The target is the HTH-type transcriptional repressor KstR2 C-terminal domain-containing protein from Streptomyces.

Target sequence: MGPLLSRARQIADLDTDPLLRLRLLSESLPSIIFRRLDHIWVYEHGYRSPSGAELKTLLGKRSDFGQVISGLLTEAVDQGTFRAMPPRLATLQFLNLHNHTYQWVRTDGQWDAAFLSREYCATLFRGSGAPDHALPKLEKQAEAFKHDHPELPLDPEAGWNPPPAT

Starting minibinder: SREREREIFRFALDRFQAMLNDGFTREEFIRELYETYPSLANSRLGIELFDFLEDLFILFGPFQ

In silico complex, binder last:
């Protein structure tokens, strides 16, 4: 299991508010995009039409990642912070907004991963029903988390030590 | 060097796509990578490349 899904599960397991967990997970996505922008462009222009057994395993891992996001969105709906909405559609909106960043972002631009995550979550969470006063508080909590937990960097590749190939 | 890293990545991506198309295993991917670039065999770079390509698949999936 690679660092993205591993980090997503670590964040989801934190004993804290689902909006904070979504905000932390959100920052992981532009962090990878900034780190690997050139590789992502090469990947996105690669050949497709897969059909092998390893595809089924990778589709399962992709589904698991989506379920981490949809689970957190469902928690926010169940506690009344978000309005009732289809969790699958909300997950797609979250992923599409973050993933499309690779097409326009510049690594030497004025916006870093934390800024993009703040703006994306402000838009998504306000549209989902979060009150306006919750958003500045959420950002203070996210910055405090990063300061207080250097052992859990939001860049999933930071400090990643993959298991040996055997 | 950066040129060598790009070369290795493009090779790894091609083999990853072949794995998805032709049913090669993760173990076969890593073996082919180390046979082509023997200097990687004493490092975790082959595993790191596979893990990174998995993350890209998780995020972006097959295009279309």
């Amino acid at each position: 299991m690679g660092p993205l899904l591993s980090r997503a599960r670590q964040i989801a397991d934190l004993d804290t508010d689902p909006l904070l967990r979504l905000r932390l997970l959100s920052e992981s996505l532009p962090s990878i995009i900034f780190r690997r922008l050139d590789h992502i462009w090469v990947y996105e222009h690669g050949y497709r039409s897969p059909s092998g057994a390893e595809l089924k395993t990778l589709l399962g891992k992709r589904s698991d990642f989506g379920q981490v996001i949809s689970g957190l969105l469902t928690e926010a709906v169940d506690q009344g912070t978000f309005r009732a909405m289809p969790p699958r559609l909300a997950t797609l909106q979250f992923l599409n907004l973050h993933n499309h960043t690779y097409q326009w972002v510049r690594t030497d631009g004025q916006w870093d991963a934390a800024f993009l995550s703040r703006e994306y979550c402000a838009t998504l969470f306000r549209g989902s029903g979060a009150p306006d006063h919750a958003l500045p508080k959420l950002e203070k909590q996210a910055e405090a988390f990063k300061h207080d937990h250097p052992e859990l960097p939001l860049d999933p590749e930071a400090g990643w030590n993959p298991p040996p190939a055997t | 060097s950066r040129e060598r890293e790009r070369e290795i990545f493009r090779f790894a991506l091609d083999r990853f796509q072949a794995m998805l198309n032709d049913g090669f295993t993760r173990e076969e991917f890593i073996r082919e990578l180390y046979e082509t670039y023997p200097s990687l065999a004493n490092s975790r770079l082959g595993i790191e490349l596979f893990d990174f390509l998995e993350d890209l698949f998780i995020l972006f999936g097959p295009f279309q």

All structures and outcomes here come from computation, and none was measured in an experiment.

The first variant, P62R, scores level with the starting design, which remains the reference. In the binder's C-terminal loop, proline rests against target P50, whereas arginine forms a salt bridge with target E44. The two interactions may be worth about the same.

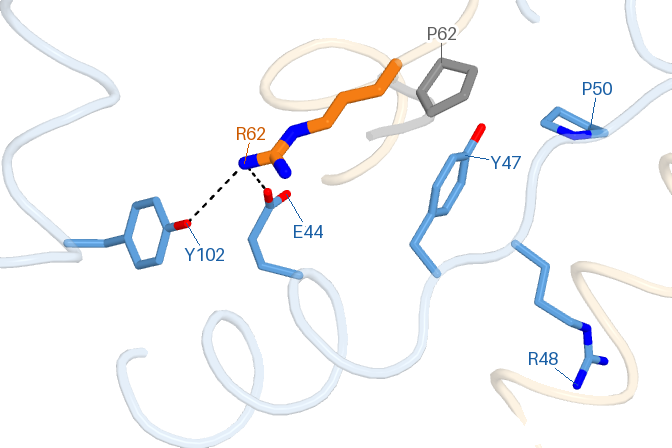
P62R, with the old side chain in gray, the new one in orange, and target residues including E44 and P50 in blue. Dashes in these pictures mark polar contacts in a single prediction; the text follows the consensus of the predictions, so the two can differ.

F9N+R26P is predicted to weaken binding greatly. In the reference, F9 on binder helix 1 lies against target H39 and V42, while R26 on helix 2 grazes target E54. The variant cannot be placed reliably, so losing the aromatic ring and putting proline in a helix are only plausible causes.

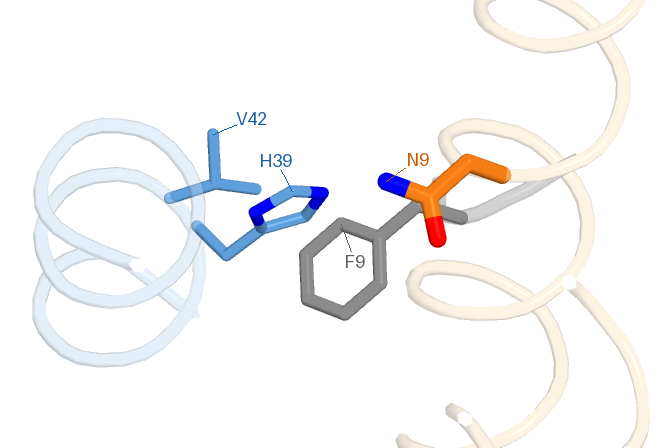
F9N beside target H39 and V42, with the variant overlaid on the reference pose.

With I30L+F60Y, expected affinity hardly moves. Binder position 30 makes no lasting target contact either way. On helix 3, Y60 keeps the ring's contacts with target I40, E44, N99 and Y102, adds Y43, and hydrogen-bonds to the N99 backbone. The site seems to accept a hydroxyl without rewarding it.

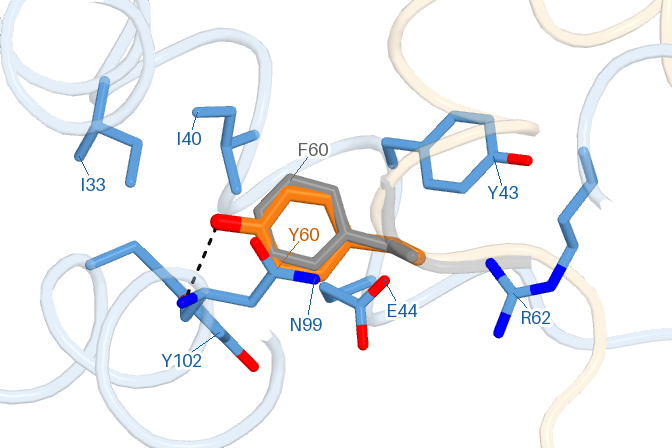
F60Y among target I40, Y43, E44, N99 and Y102.

N21S makes no clear difference in silico. Both residues at this helix 1 position hydrogen-bond to target S51 through their backbone, which may explain why the side chain can shrink.

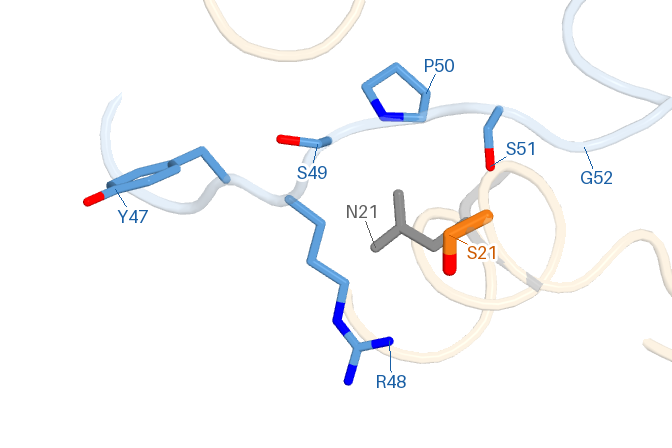
N21S near target P50, S51 and G52.

The helix 3 swap L56V scores about the same as the reference. Leucine touches target I40 and Y43, while the shorter valine reaches only Y43. Binder L53 also comes against Y43, perhaps compensating.

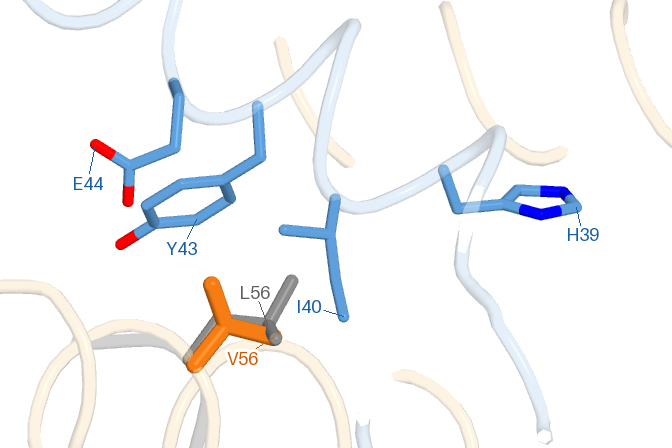
L56V beside target I40 and Y43.

F16R+F57Y underperforms in silico. Both original rings touch target L58, and binder F57 also meets target L55 and L59. A charge and a hydroxyl may suit these leucines poorly, but the variant's modelled placement is too uncertain to tell.

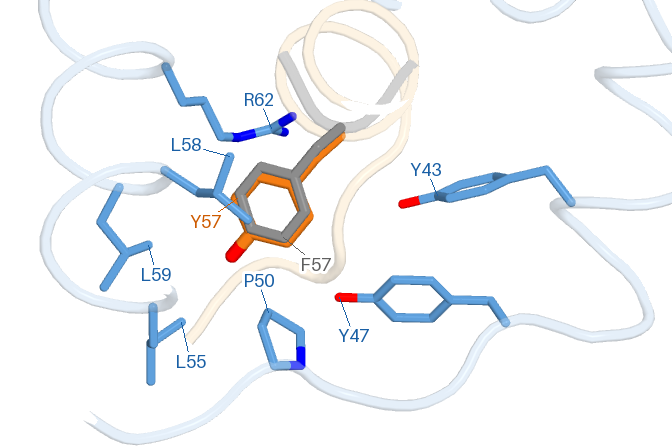
F57Y near target L55, L58, L59 and R62.

Predicted binding is essentially unchanged by L56I+F63L. Isoleucine preserves the contacts with target I40 and Y43, and loop residue 63, previously unengaged, reaches target R62 and L92. Losses elsewhere, including binder F9's contact with target V42, may offset this.

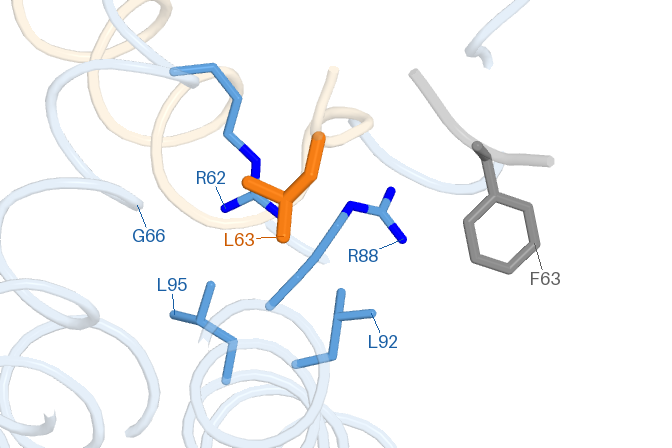
F63L near target R62 and L92, with the old binder overlaid on the new pose.

Q17H+F52E is predicted to strengthen binding and becomes the reference. On helix 3, E52 still lies against target R36 and H39, but adds a salt bridge to the arginine and a hydrogen bond to the histidine. On helix 1, H17 gives up target Y47 and only brushes G46 and R48. Matching a carboxylate to a basic, polar patch is the likelier explanation, although neither swap is tested alone.

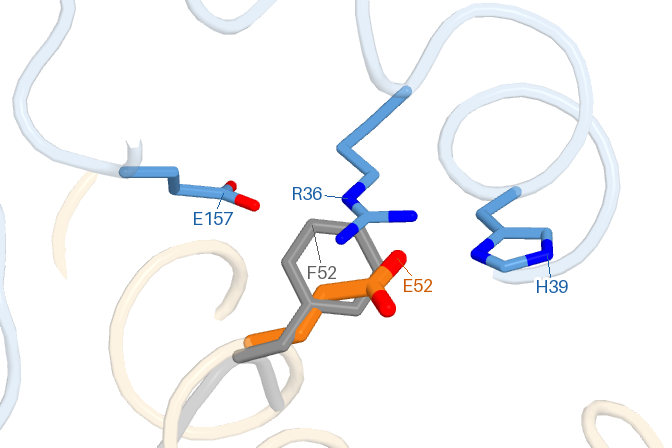
F52E with target R36, H39 and E157.

G61E scores below this reference. The loop glycine only skims the target, whereas glutamate forms a salt bridge with target R48 and engages R62. However, binder F57 and I58 lose their backbone hydrogen bonds to R62, suggesting that a side chain here disturbs its neighbors.

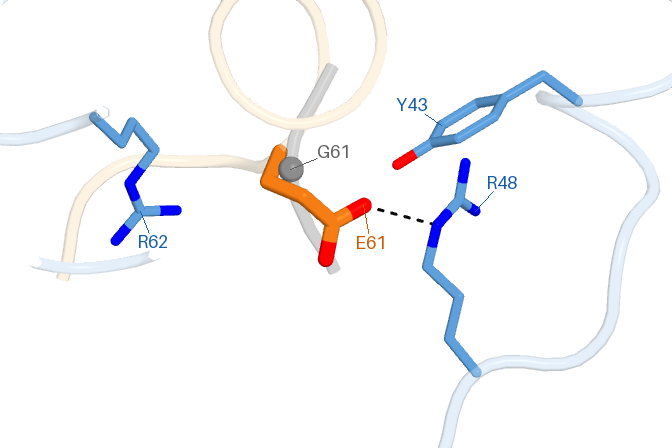
G61E with target Y43, R48 and R62.

E48L+D51T, both on helix 3, is expected to reduce affinity. L48 keeps target P162 and adds W160. T51 also touches W160, but lacks the aspartate's hydrogen bond to it and its contacts with target G2 and P3. Extra nonpolar contact apparently fails to replace what the acidic residues provide.

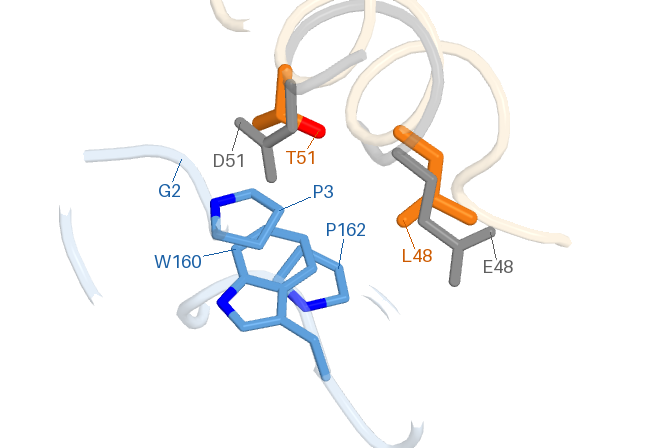
E48L+D51T with target G2, P3, W160 and P162.

L56P+F57L scores far below the reference. Binder L56 normally meets target H39, I40 and Y43, and F57 covers target L55, L58 and L59. No dependable complex emerges for the variant. Proline may distort helix 3, though its effect cannot be separated from that of F57L.

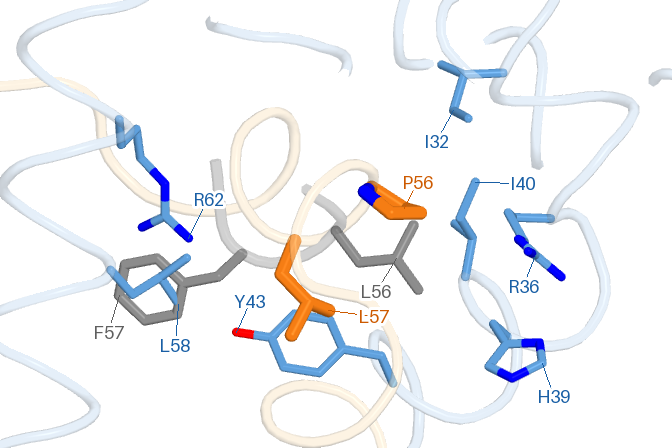
L56P+F57L near target I40, Y43, L58 and R62.

D55L+I58M performs on a par with the reference in silico. On helix 3, L55 loses a hydrogen bond to the backbone of target L4, but escapes the like charge of E157 and reaches I32. M58 trades target F65 and a backbone hydrogen bond to R62 for contact with L5. Gains and losses plausibly cancel.

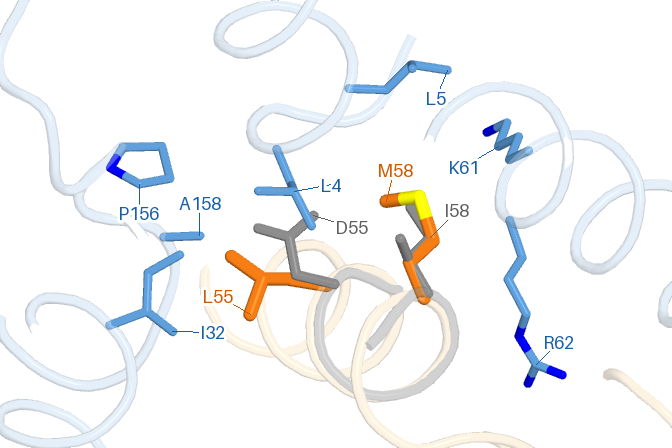
D55L+I58M with target L4, L5, I32, K61 and R62.

I47D is expected to enhance affinity, and it joins the reference. Isoleucine at this helix 3 position touches target P162, P164 and A165, while aspartate keeps only P162. The contacts do not explain the gain.

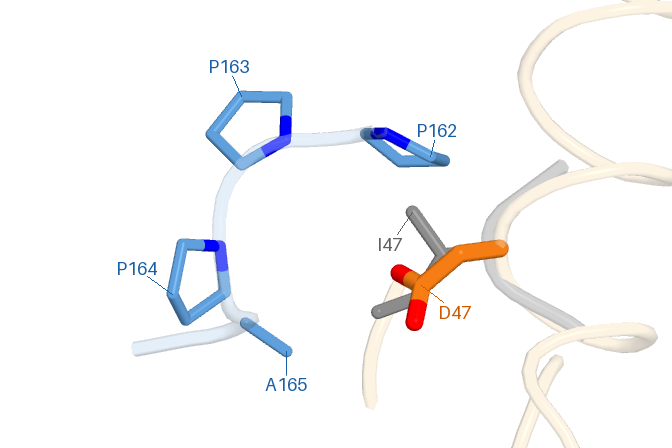
I47D beside target P162, P163, P164 and A165.

R6M leaves predicted binding about where it was and is not kept. Arginine on binder helix 1 just grazes target D38, while methionine settles against D38, H39 and V42. Broader contact alone brings no clear benefit.

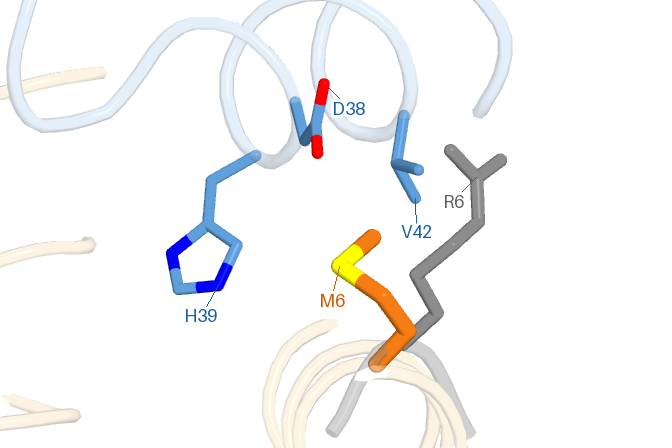
R6M with target D38, H39 and V42.

E52F+I58L underperforms by a wide margin in silico. The restored phenylalanine spreads to target E157, W160 and P162, but forfeits the salt bridge with R36 and the hydrogen bond to H39. Binder L58 shifts from target L4 to L5 and loses its backbone hydrogen bond to R62. This fits a preference for glutamate at 52, though either swap could contribute.

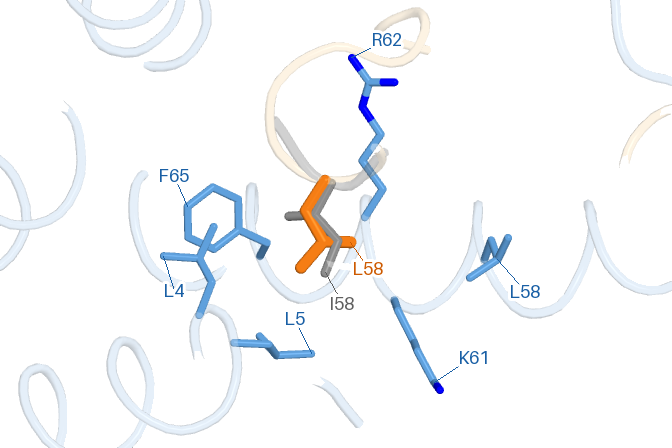
I58L among target L4, L5, K61, R62 and F65.

N21H+G61W is expected to reduce affinity sharply. H21 exchanges contacts with target P50 and S51 for a backbone hydrogen bond with G52. W61 lies against target Y47, P50 and R62, while binder I58 loses its contact with target L4 and its hydrogen bond to R62. G61E causes those same losses, which suggests that position 61 has little room.

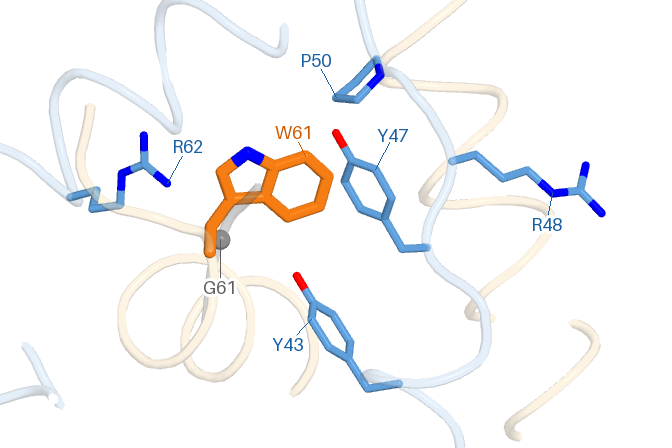
G61W with target Y47, P50 and R62.

R6M+F57A outperforms the reference in silico, and both swaps are carried forward. M6 again meets target D38, H39 and V42, while A57 retains only target L58. Binder P62 takes over the contacts with target L55 and L59, and the G61 backbone hydrogen-bonds to target Y43. Since R6M alone is neutral, the gain appears to require F57A, perhaps because removing the ring lets the loop settle closer.

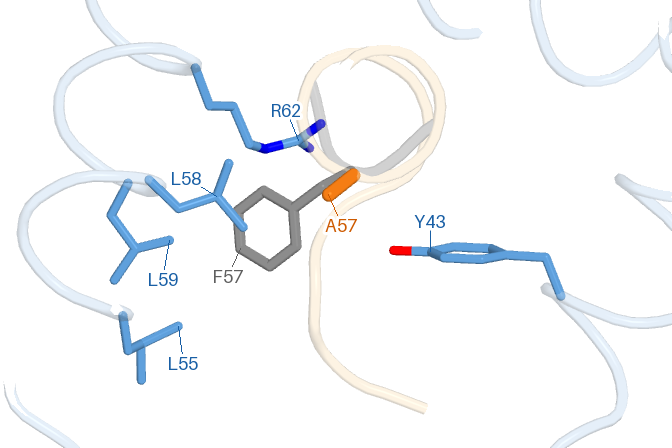
F57A with target Y43, L55, L58 and L59.

F63I scores alongside the reference, which stays as it is. Either side chain at this loop position touches target P50 and L55, so a branched hydrophobic residue seems to serve as well as a ring.

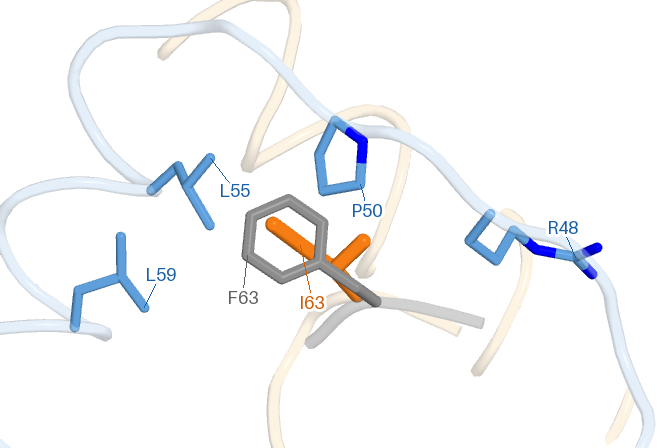
F63I beside target P50 and L55.

N21S+F63P is predicted to weaken binding severely. S21 keeps the hydrogen bond to the backbone of target S51 but loses P50, and P63 moves from target P50 and L55 to Y43 and Y47. N21S is neutral in the starting design, so a loop redirected by proline is the more likely cause, though unproven.

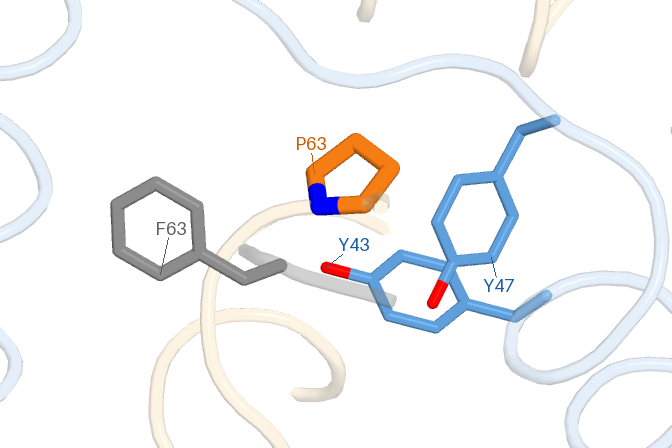
F63P near target Y43 and Y47, with the old binder overlaid on the new pose.

The best design carries R6M+Q17H+I47D+F52E+F57A. It scores far above the start, and its interface is modelled with confidence.

Final sequence: SREREMEIFRFALDRFHAMLNDGFTREEFIRELYETYPSLANSRLGDELFDELEDLAILFGPFQ

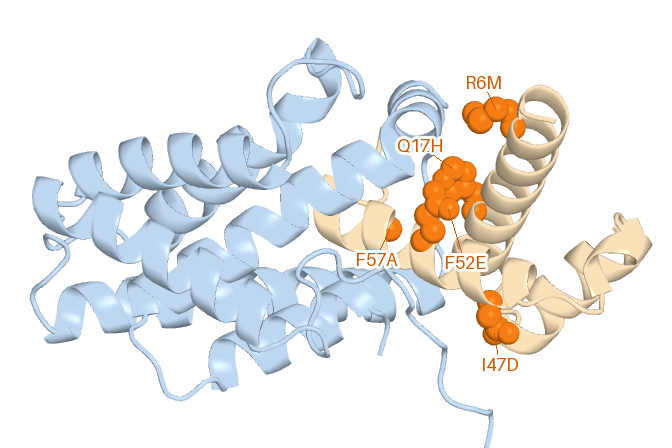
The final complex, with the target in pale blue, the binder in pale orange, and side chains that differ from the start as orange spheres.

Against this target, the predictions favor an interface carried by binder helices 1 and 3 and the C-terminal loop. On helix 1, hydrophobic side chains at 9 and 13 cover target H39, V42 and Y43, and those at 16 and 20 meet target L58. Helix 3 supplies aliphatic residues at 56, 58 and 59 and an aromatic ring at 60. Acidic residues fit around this core: E52 pairs with target R36 and H39, D51 with target W160, and E54 with target K61. Aspartate is also preferred to isoleucine at 47.

Near the loop, the predictions favor alanine at 57, tested together with M6, glycine at 61, and phenylalanine or isoleucine at 63. They disfavor large side chains at 61 and combinations that introduce proline at 26, 56 or 63, make 9 or 16 polar, or remove the carboxylate at 51 or 52, although paired swaps leave each residue's share uncertain.